Client: The target is the bacterial bifunctional enzyme LpxC/FabZ: MVDKIIDLSDRHVVGIKNITFNEPCFTGHFPDNPIFPGVLQLEALAQTGGVLVLNNQGGPEKKFDTYFLKIDNARFKQKVMPGDTMIMKMELTSPIRRGICEMKGTAYVGNKIVCEADLMAQIVPRENREVK

The starting binder is: GYRELARRMAELAKKYGVAQPMKIFIAIIGALYNNFKDDPEMMYVNLRVGFELAFRRAKERGMFKSEEDEKEFYEEAIEALEEFMEEERKHH

Predicted structure:
């Protein structure tokens, strides 16, 4: 769902997603007033954070499964609509330890924050992944 | 309340072997409730879209044992969601 990564370091990542009328969530929902659901904003943040994790784990040749453990302090501050460009920033709030990844996520449209949340995920190499 | 909805969704996901794709949706039910408790229409949309996304992922990954299990899971999950929303609309 993330269209492009525009910044990346050891401790943060910034991604872009263009919101269009082609998003599956607009089919059969909101025919007159389309709003990009907050749940999908959180997912875009999580996918953006996955790039940061991959970068910290030695690049794309490593294979990992991510298990979502917790989300705290999620706030949806402004509506996001078709035509908007979301900028997602994910930054580590502590060092990654034993595959536990704590991040602060912020999504923007223009200069306004539209979504923020704290995310905690467990990252497991596929040889150690738990059966579904 | 929303904790009961989350518990029912987790039990259903475990019963049908789709816990992993449902995990993100279940983890955010409380946040969706708290952010939209004064707007039942937006609460429903976010819960429904979140569930539909998780369901599609489970289906695309071939995690359901049969079409019958897939249908049963979907119907039970939607029933749980609709019952939760009926209760919430009474308080608004």
């Amino acid at each position: 769902m993330v269209d492009k990564i525009i910044d990346l370091s050891d401790r943060h990542v910034v991604g872009i997603k263009n919101i269009t009328f082609n998003e599956p969530c607009f089919t059969g929902h909101f025919p007159d007033n389309p709003i990009f659901p907050g749940v999908l904003q959180l997912e875009a943040l999580a996918q953006t954070g996955g790039v940061l994790v991959l970068n910290n784990q030695g690049g794309p040749e490593k294979k990992f499964d991510t298990y979502f453990l917790k989300i705290d302090n999620a706030r949806f501050k402004q509506k996001v609509m078709p035509g908007d460009t979301m900028i997602m920033k994910m930054e580590l709030t502590s060092p990654i330890r034993r595959g536990i990844c704590e991040m602060k996520g912020t999504a923007y449209v223009g200069n306004k924050i539209v979504c923020e949340a704290d995310l905690m995920a467990q990252i497991v190499p596929r040889e150690n992944r738990e059966v579904k | 309340g929303y904790r009961e909805l989350a518990r029912r969704m987790a039990e259903l996901a475990k019963k049908y072997g789709v816990a992993q794709p449902m995990k993100i949706f279940i983890a955010i039910i409380g946040a969706l409730y708290n952010n939209f408790k004064d707007d039942p229409e937006m609460m429903y949309v976010n819960l429904r879209v979140g569930f539909e996304l998780a369901f599609r992922r489970a289906k695309e990954r071939g995690m359901f044992k049969s079409e019958e299990d897939e249908k049963e899971f979907y119907e039970e999950a939607i029933e749980a969601l609709e019952e939760f929303m009926e209760e919430e609309r009474k308080h608004h």

Consultant: All structures and binding changes here are computed rather than measured, reflecting how a prediction scores each variant's interface.

Client: What does mutating the binder's asparagine 35 to glutamine do?

Consultant: It is expected to hurt. Asn35 hydrogen-bonds to the backbone of target Ala74 and Phe76. Glutamine may be too long, though this candidate cannot be placed reliably. The start remains our template, the best design so far.

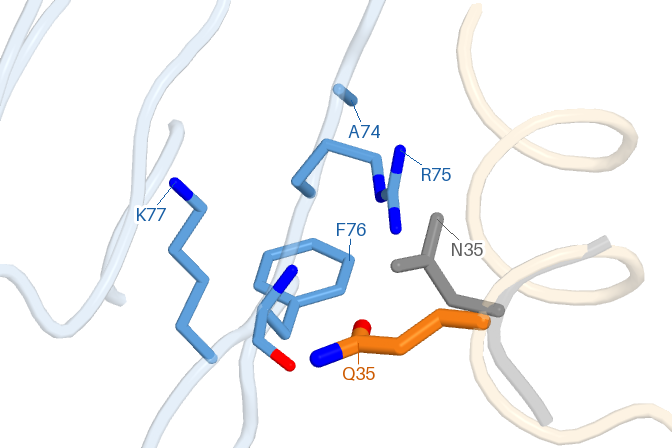
Asparagine 35 to glutamine near target Ala74 and Phe76, with the old side chain gray, the new orange and target residues blue. The close-ups each come from a single predicted structure, whose polar contacts are dashed; the discussion ignores those that don't recur across predictions.

Client: And leucine 32 to glycine?

Consultant: Predicted binding is far weaker. Leu32 rests against target Val39 and Phe76. The new pose is uncertain, but glycine removes that hydrophobic side chain and may loosen the second helix.

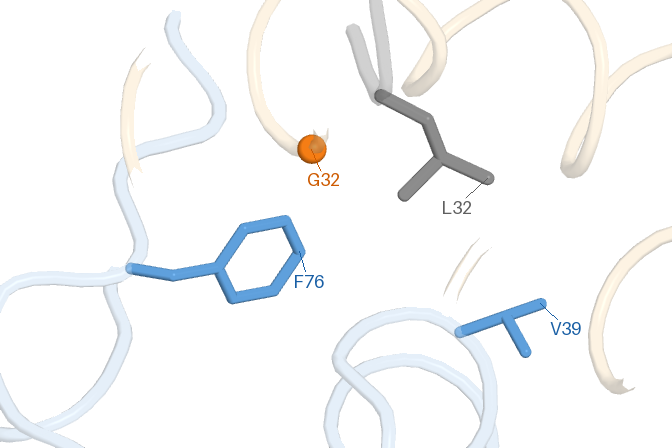
Leucine 32 to glycine near target Val39 and Phe76.

Client: Lysine 23 to serine, with methionine 42 to glutamine?

Consultant: The pair is expected to help and becomes the template. Lys23 only grazes target Phe68, whereas Ser23 hydrogen-bonds to its backbone and meets neighboring Tyr67. Binder Gln20 gains target Asp65 and Thr66, while position 42 loses steady contact with target Phe30. Neither mutation earns the credit alone.

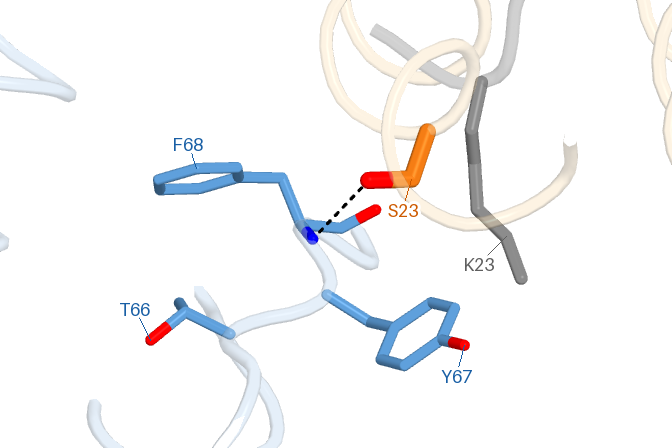
Lysine 23 to serine near target Tyr67 and Phe68.

Client: Asparagine 46 to leucine, valine 49 to glutamate and arginine 57 to threonine?

Consultant: This candidate is far inferior by the score, with no dependable pose. In the template, Asn46 bonds to the backbone of target Gly38 and Val39, Val49 covers target Val39 and Leu40, and Arg57 forms a salt bridge with target Glu43. Each replacement plausibly mismatches that chemistry.

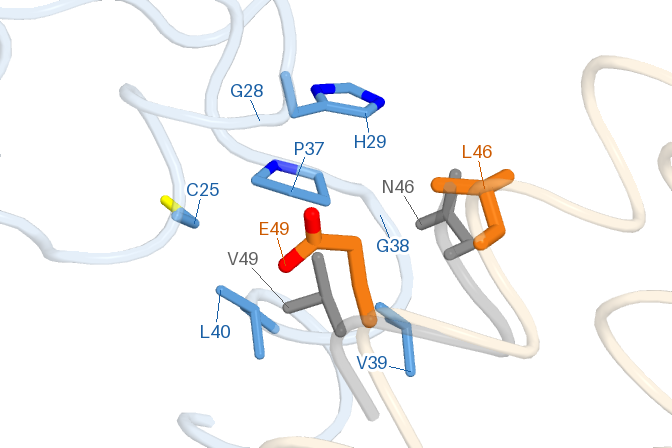
Valine 49 to glutamate and asparagine 46 to leucine near target Gly38, Val39 and Leu40.

Client: Isoleucine 24 to glycine, glycine 50 to arginine and arginine 57 to asparagine?

Consultant: That is expected to be a weaker binder. Arg50 takes over the salt bridge to target Glu43, but Gly24 gives up most of isoleucine's packing against target Glu43 and Phe68.

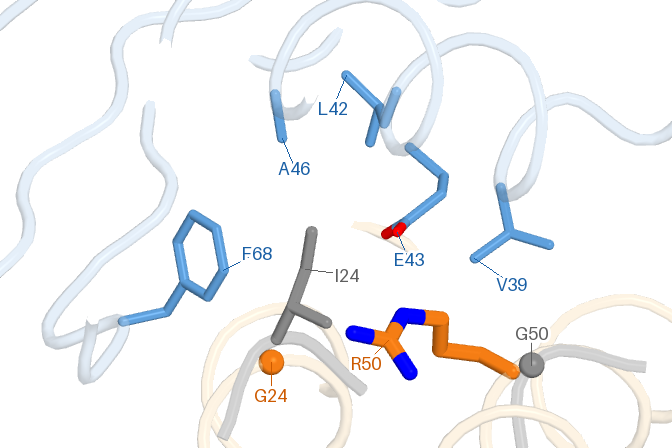
Isoleucine 24 to glycine and glycine 50 to arginine near target Val39, Glu43 and Phe68.

Client: What about valine 45 to tyrosine?

Consultant: It is predicted to bind much more tightly and becomes the template. Valine touches only target Phe30. Tyrosine reaches from the third helix to target His29 and Pro37 and hydrogen-bonds to the backbone of target Cys25, suggesting that a long ring with a polar tip suits this site.

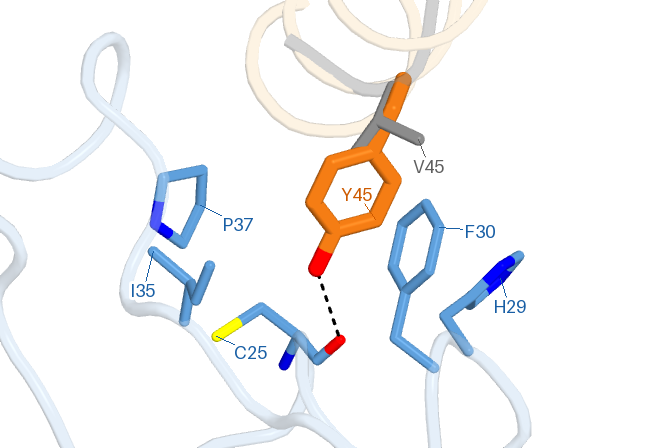
Valine 45 to tyrosine near target Cys25, His29 and Pro37.

Client: Isoleucine 24 to phenylalanine?

Consultant: This is superior by the score and carries forward. The ring keeps target Glu43, Ala46 and Phe68 and adds Leu42 and Ile71, probably filling the space between the target's helix and strand better.

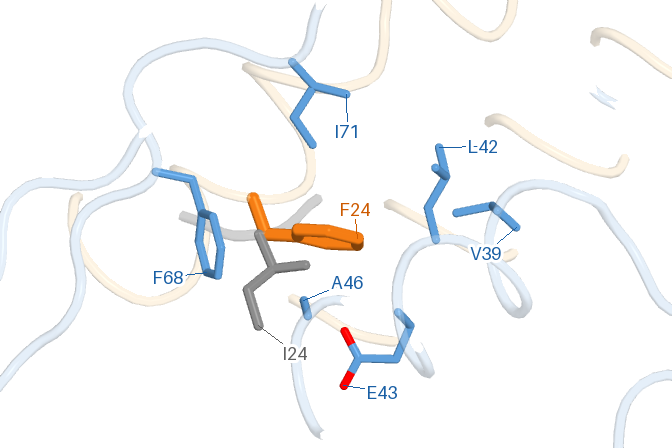
Isoleucine 24 to phenylalanine near target Leu42, Phe68 and Ile71.

Client: Leucine 81 to methionine?

Consultant: Predicted binding is about the same, so the template stays. Neither side chain, on the fourth helix, steadily contacts the target.

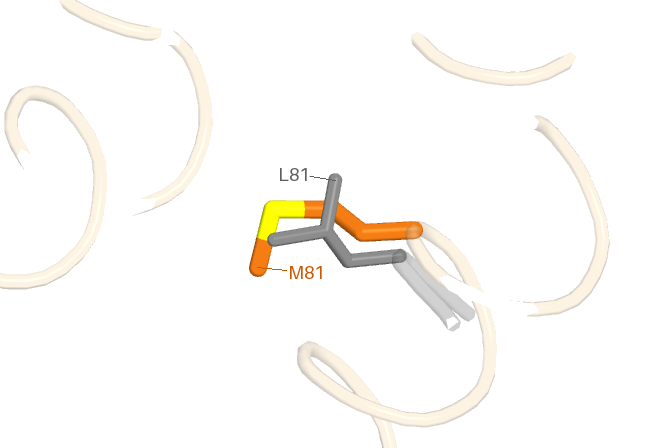
Leucine 81 to methionine, with no target residue nearby.

Client: Alanine 19 to tyrosine?

Consultant: The score hardly moves, and Ala19 stays. Tyrosine lies more fully against target Tyr67, but other binder contacts with target Phe68 and Ile71 disappear, perhaps cancelling the gain.

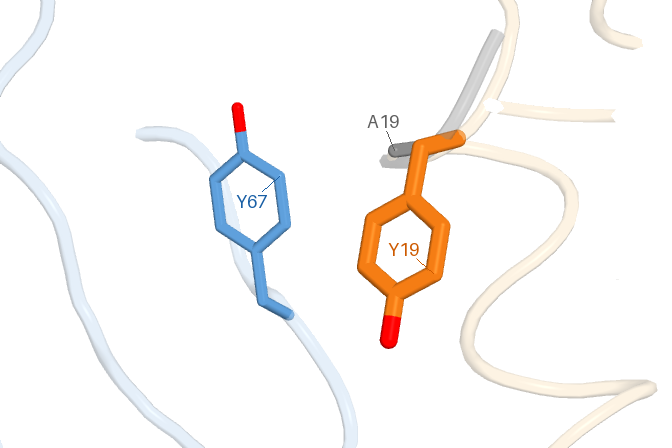
Alanine 19 to tyrosine near target Tyr67.

Client: Asparagine 35 to phenylalanine, tyrosine 45 to alanine and leucine 53 to lysine?

Consultant: Together they are expected to hurt badly. Positions 35 and 45 lose their hydrogen bonds to the target backbone, and Ala45 retains only target His29. A salt bridge from Lys53 to target Glu43 apparently cannot compensate.

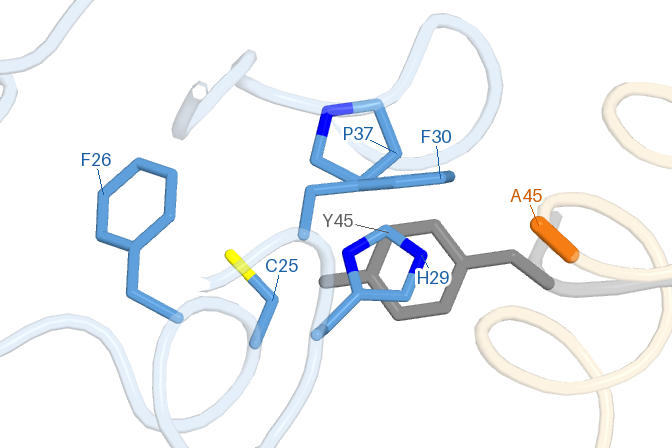
Tyrosine 45 to alanine near target Cys25, His29 and Phe30.

Client: How does asparagine 35 to threonine fare?

Consultant: It is predicted to bind more weakly. Threonine still touches target Phe76 but makes no backbone bonds there, and binder Leu32 and Phe36 slip off that ring. With the glutamine result, this suggests that both asparagine's amide and its length matter.

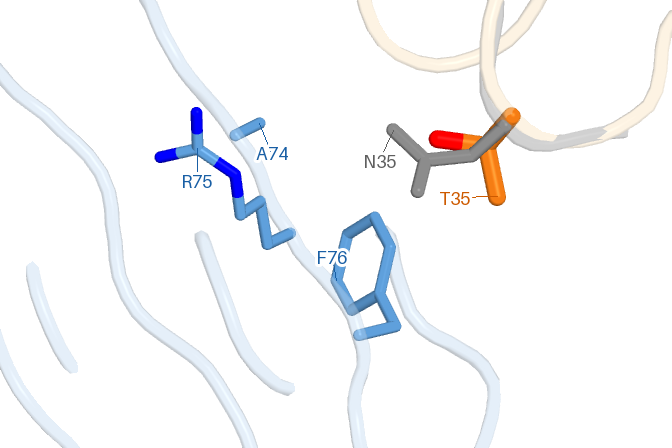
Asparagine 35 to threonine near target Ala74 and Phe76.

Client: Alanine 19 to leucine, tyrosine 45 to asparagine and glycine 50 to asparagine?

Consultant: A far weaker binder is expected. The pose shifts, Asn45 keeps only target Phe30, Leu19 has no steady partner, and binder Gln20 loses its hold. This comes despite new bonds from Asn50 to the backbone of target Gly38 and Val39.

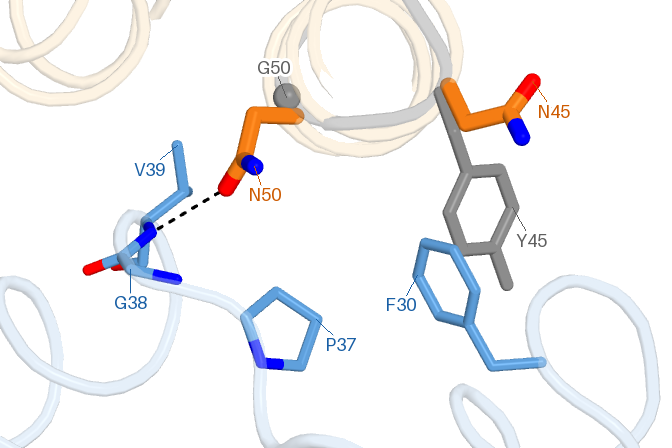
Tyrosine 45 to asparagine and glycine 50 to asparagine near target Phe30, Gly38 and Val39.

Client: Asparagine 35 to tyrosine, with tyrosine 45 to isoleucine?

Consultant: By the score, that is far inferior. Tyr35 keeps the backbone bond to target Phe76 but not Ala74, and Ile45 makes no lasting contact, probably for lack of reach.

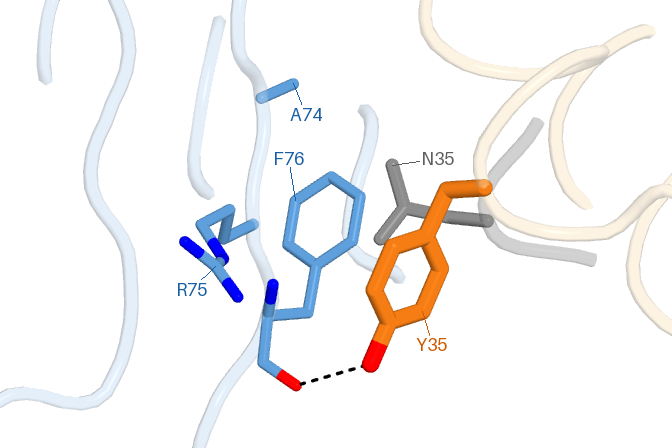
Asparagine 35 to tyrosine near target Ala74, Arg75 and Phe76.

Client: Leucine 32 to arginine, with glycine 50 to tyrosine?

Consultant: Much weaker binding is predicted, and the pose is unreliable. Arginine would put charge against hydrophobic target Val39 and Phe76, while tyrosine might crowd the spot where Gly50 skims that valine.

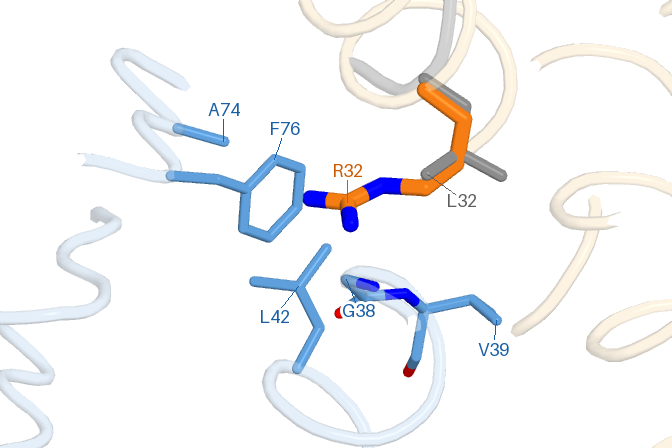
Leucine 32 to arginine near target Val39 and Phe76.

Client: Glutamine 20 to isoleucine, with leucine 53 to tryptophan?

Consultant: These are expected to hurt. Trp53 adds target Leu40, but Ile20 cannot keep glutamine's bond to the backbone of target Thr66, and binder Ser23 loses its bond to target Phe68. New contacts nearby seem insufficient to replace them.

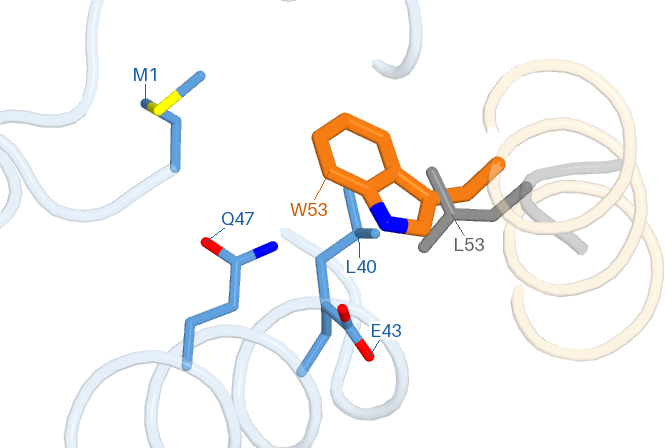
Leucine 53 to tryptophan near target Leu40 and Glu43.

Client: Phenylalanine 24 to arginine, alanine 27 to methionine and glycine 50 to aspartate?

Consultant: The candidate is inferior by the score. Arg24 pairs with target Glu43 but abandons Leu42 and Ala46. Met27 spreads along the target strand, Asp50 sets a charge against target Val39, and binder Gln20 loses its backbone bond. Charge on hydrophobic surface may be the cost.

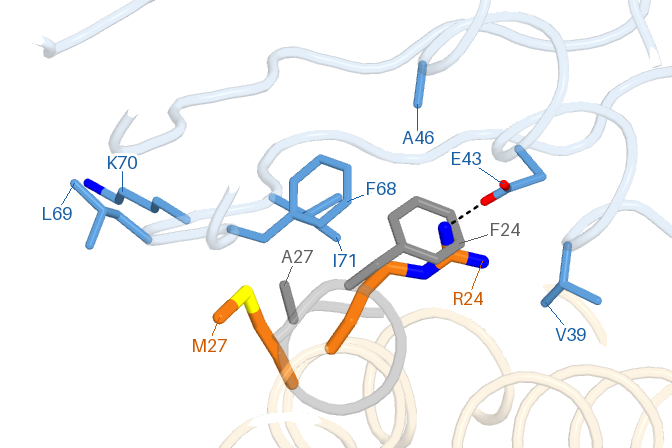
Phenylalanine 24 to arginine and alanine 27 to methionine near target Glu43, Phe68 and Ile71.

Client: Isoleucine 28 to alanine, phenylalanine 36 to tyrosine and glutamine 42 to methionine?

Consultant: Tighter binding is predicted, making this the template. Ala28 withdraws from target Val39 and only brushes Leu42 and Ile71, Tyr36 keeps target Phe76, and the restored Met42 meets target Phe30 and Ile35. Binder Tyr45 gains a bond to that isoleucine's backbone. The smaller alanine may let its neighbors settle, but no mutation is isolated.

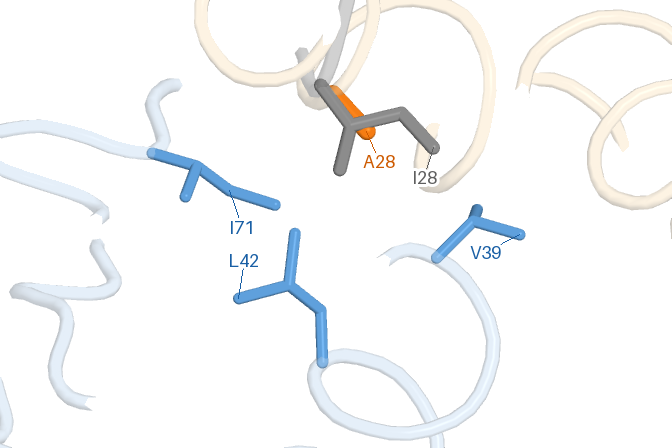
Isoleucine 28 to alanine near target Val39, Leu42 and Ile71.

Client: Methionine 63 to leucine?

Consultant: No real change is expected, so the template stands. This loop position has no steady target contact either way, although binder Tyr36 gains a bond to the backbone of target Gly38.

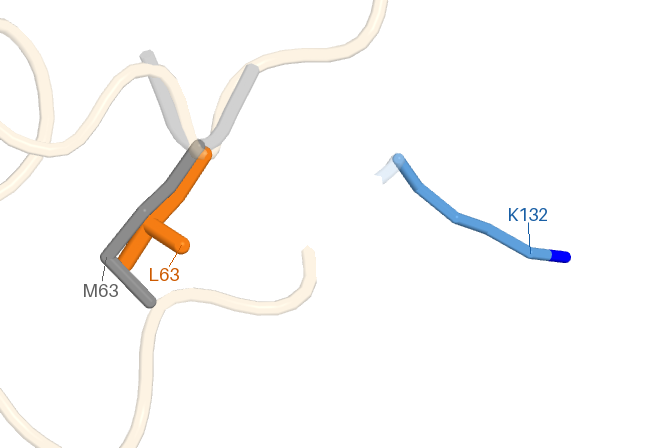
Methionine 63 to leucine near target Lys132.

Client: Which candidate is best overall?

Consultant: The one carrying Ser23, Phe24, Ala28, Tyr36 and Tyr45, predicted to bind far more tightly than the start: GYRELARRMAELAKKYGVAQPMSFFIAAIGALYNNYKDDPEMMYYNLRVGFELAFRRAKERGMFKSEEDEKEFYEEAIEALEEFMEEERKHH

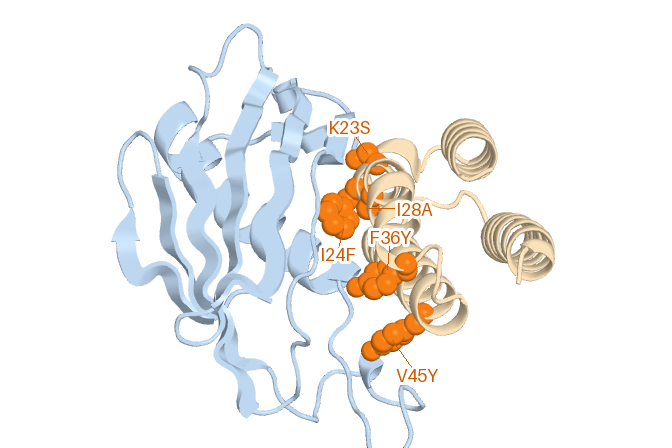
The final complex, target pale blue and binder pale orange, with side chains that differ from the start as orange spheres.

Client: What does this target want from a binder?

Consultant: The predictions favor hydrophobic packing combined with hydrogen bonds to the target's backbone, all from the binder's second and third helices. The clearest gains are Tyr45, reaching target Cys25, His29 and Pro37, and Phe24, against target Leu42, Phe68 and Ile71. Nonpolar Leu32 and Val49 cover target Val39, while Tyr36 and Met42 meet target Phe76 and Phe30, respectively.

Polar side chains of suitable length at binder Gln20, Ser23, Asn35 and Asn46 bond to the target backbone, and Arg57 pairs with target Glu43. Of these, only Asn35 is varied alone.

The predictions disfavor replacing Asn35, shrinking Tyr45 or stripping away Leu32's side chain. Less certainly, since the evidence comes from combined mutations, they also disfavor charge at binder positions 24, 32, 49 and 50.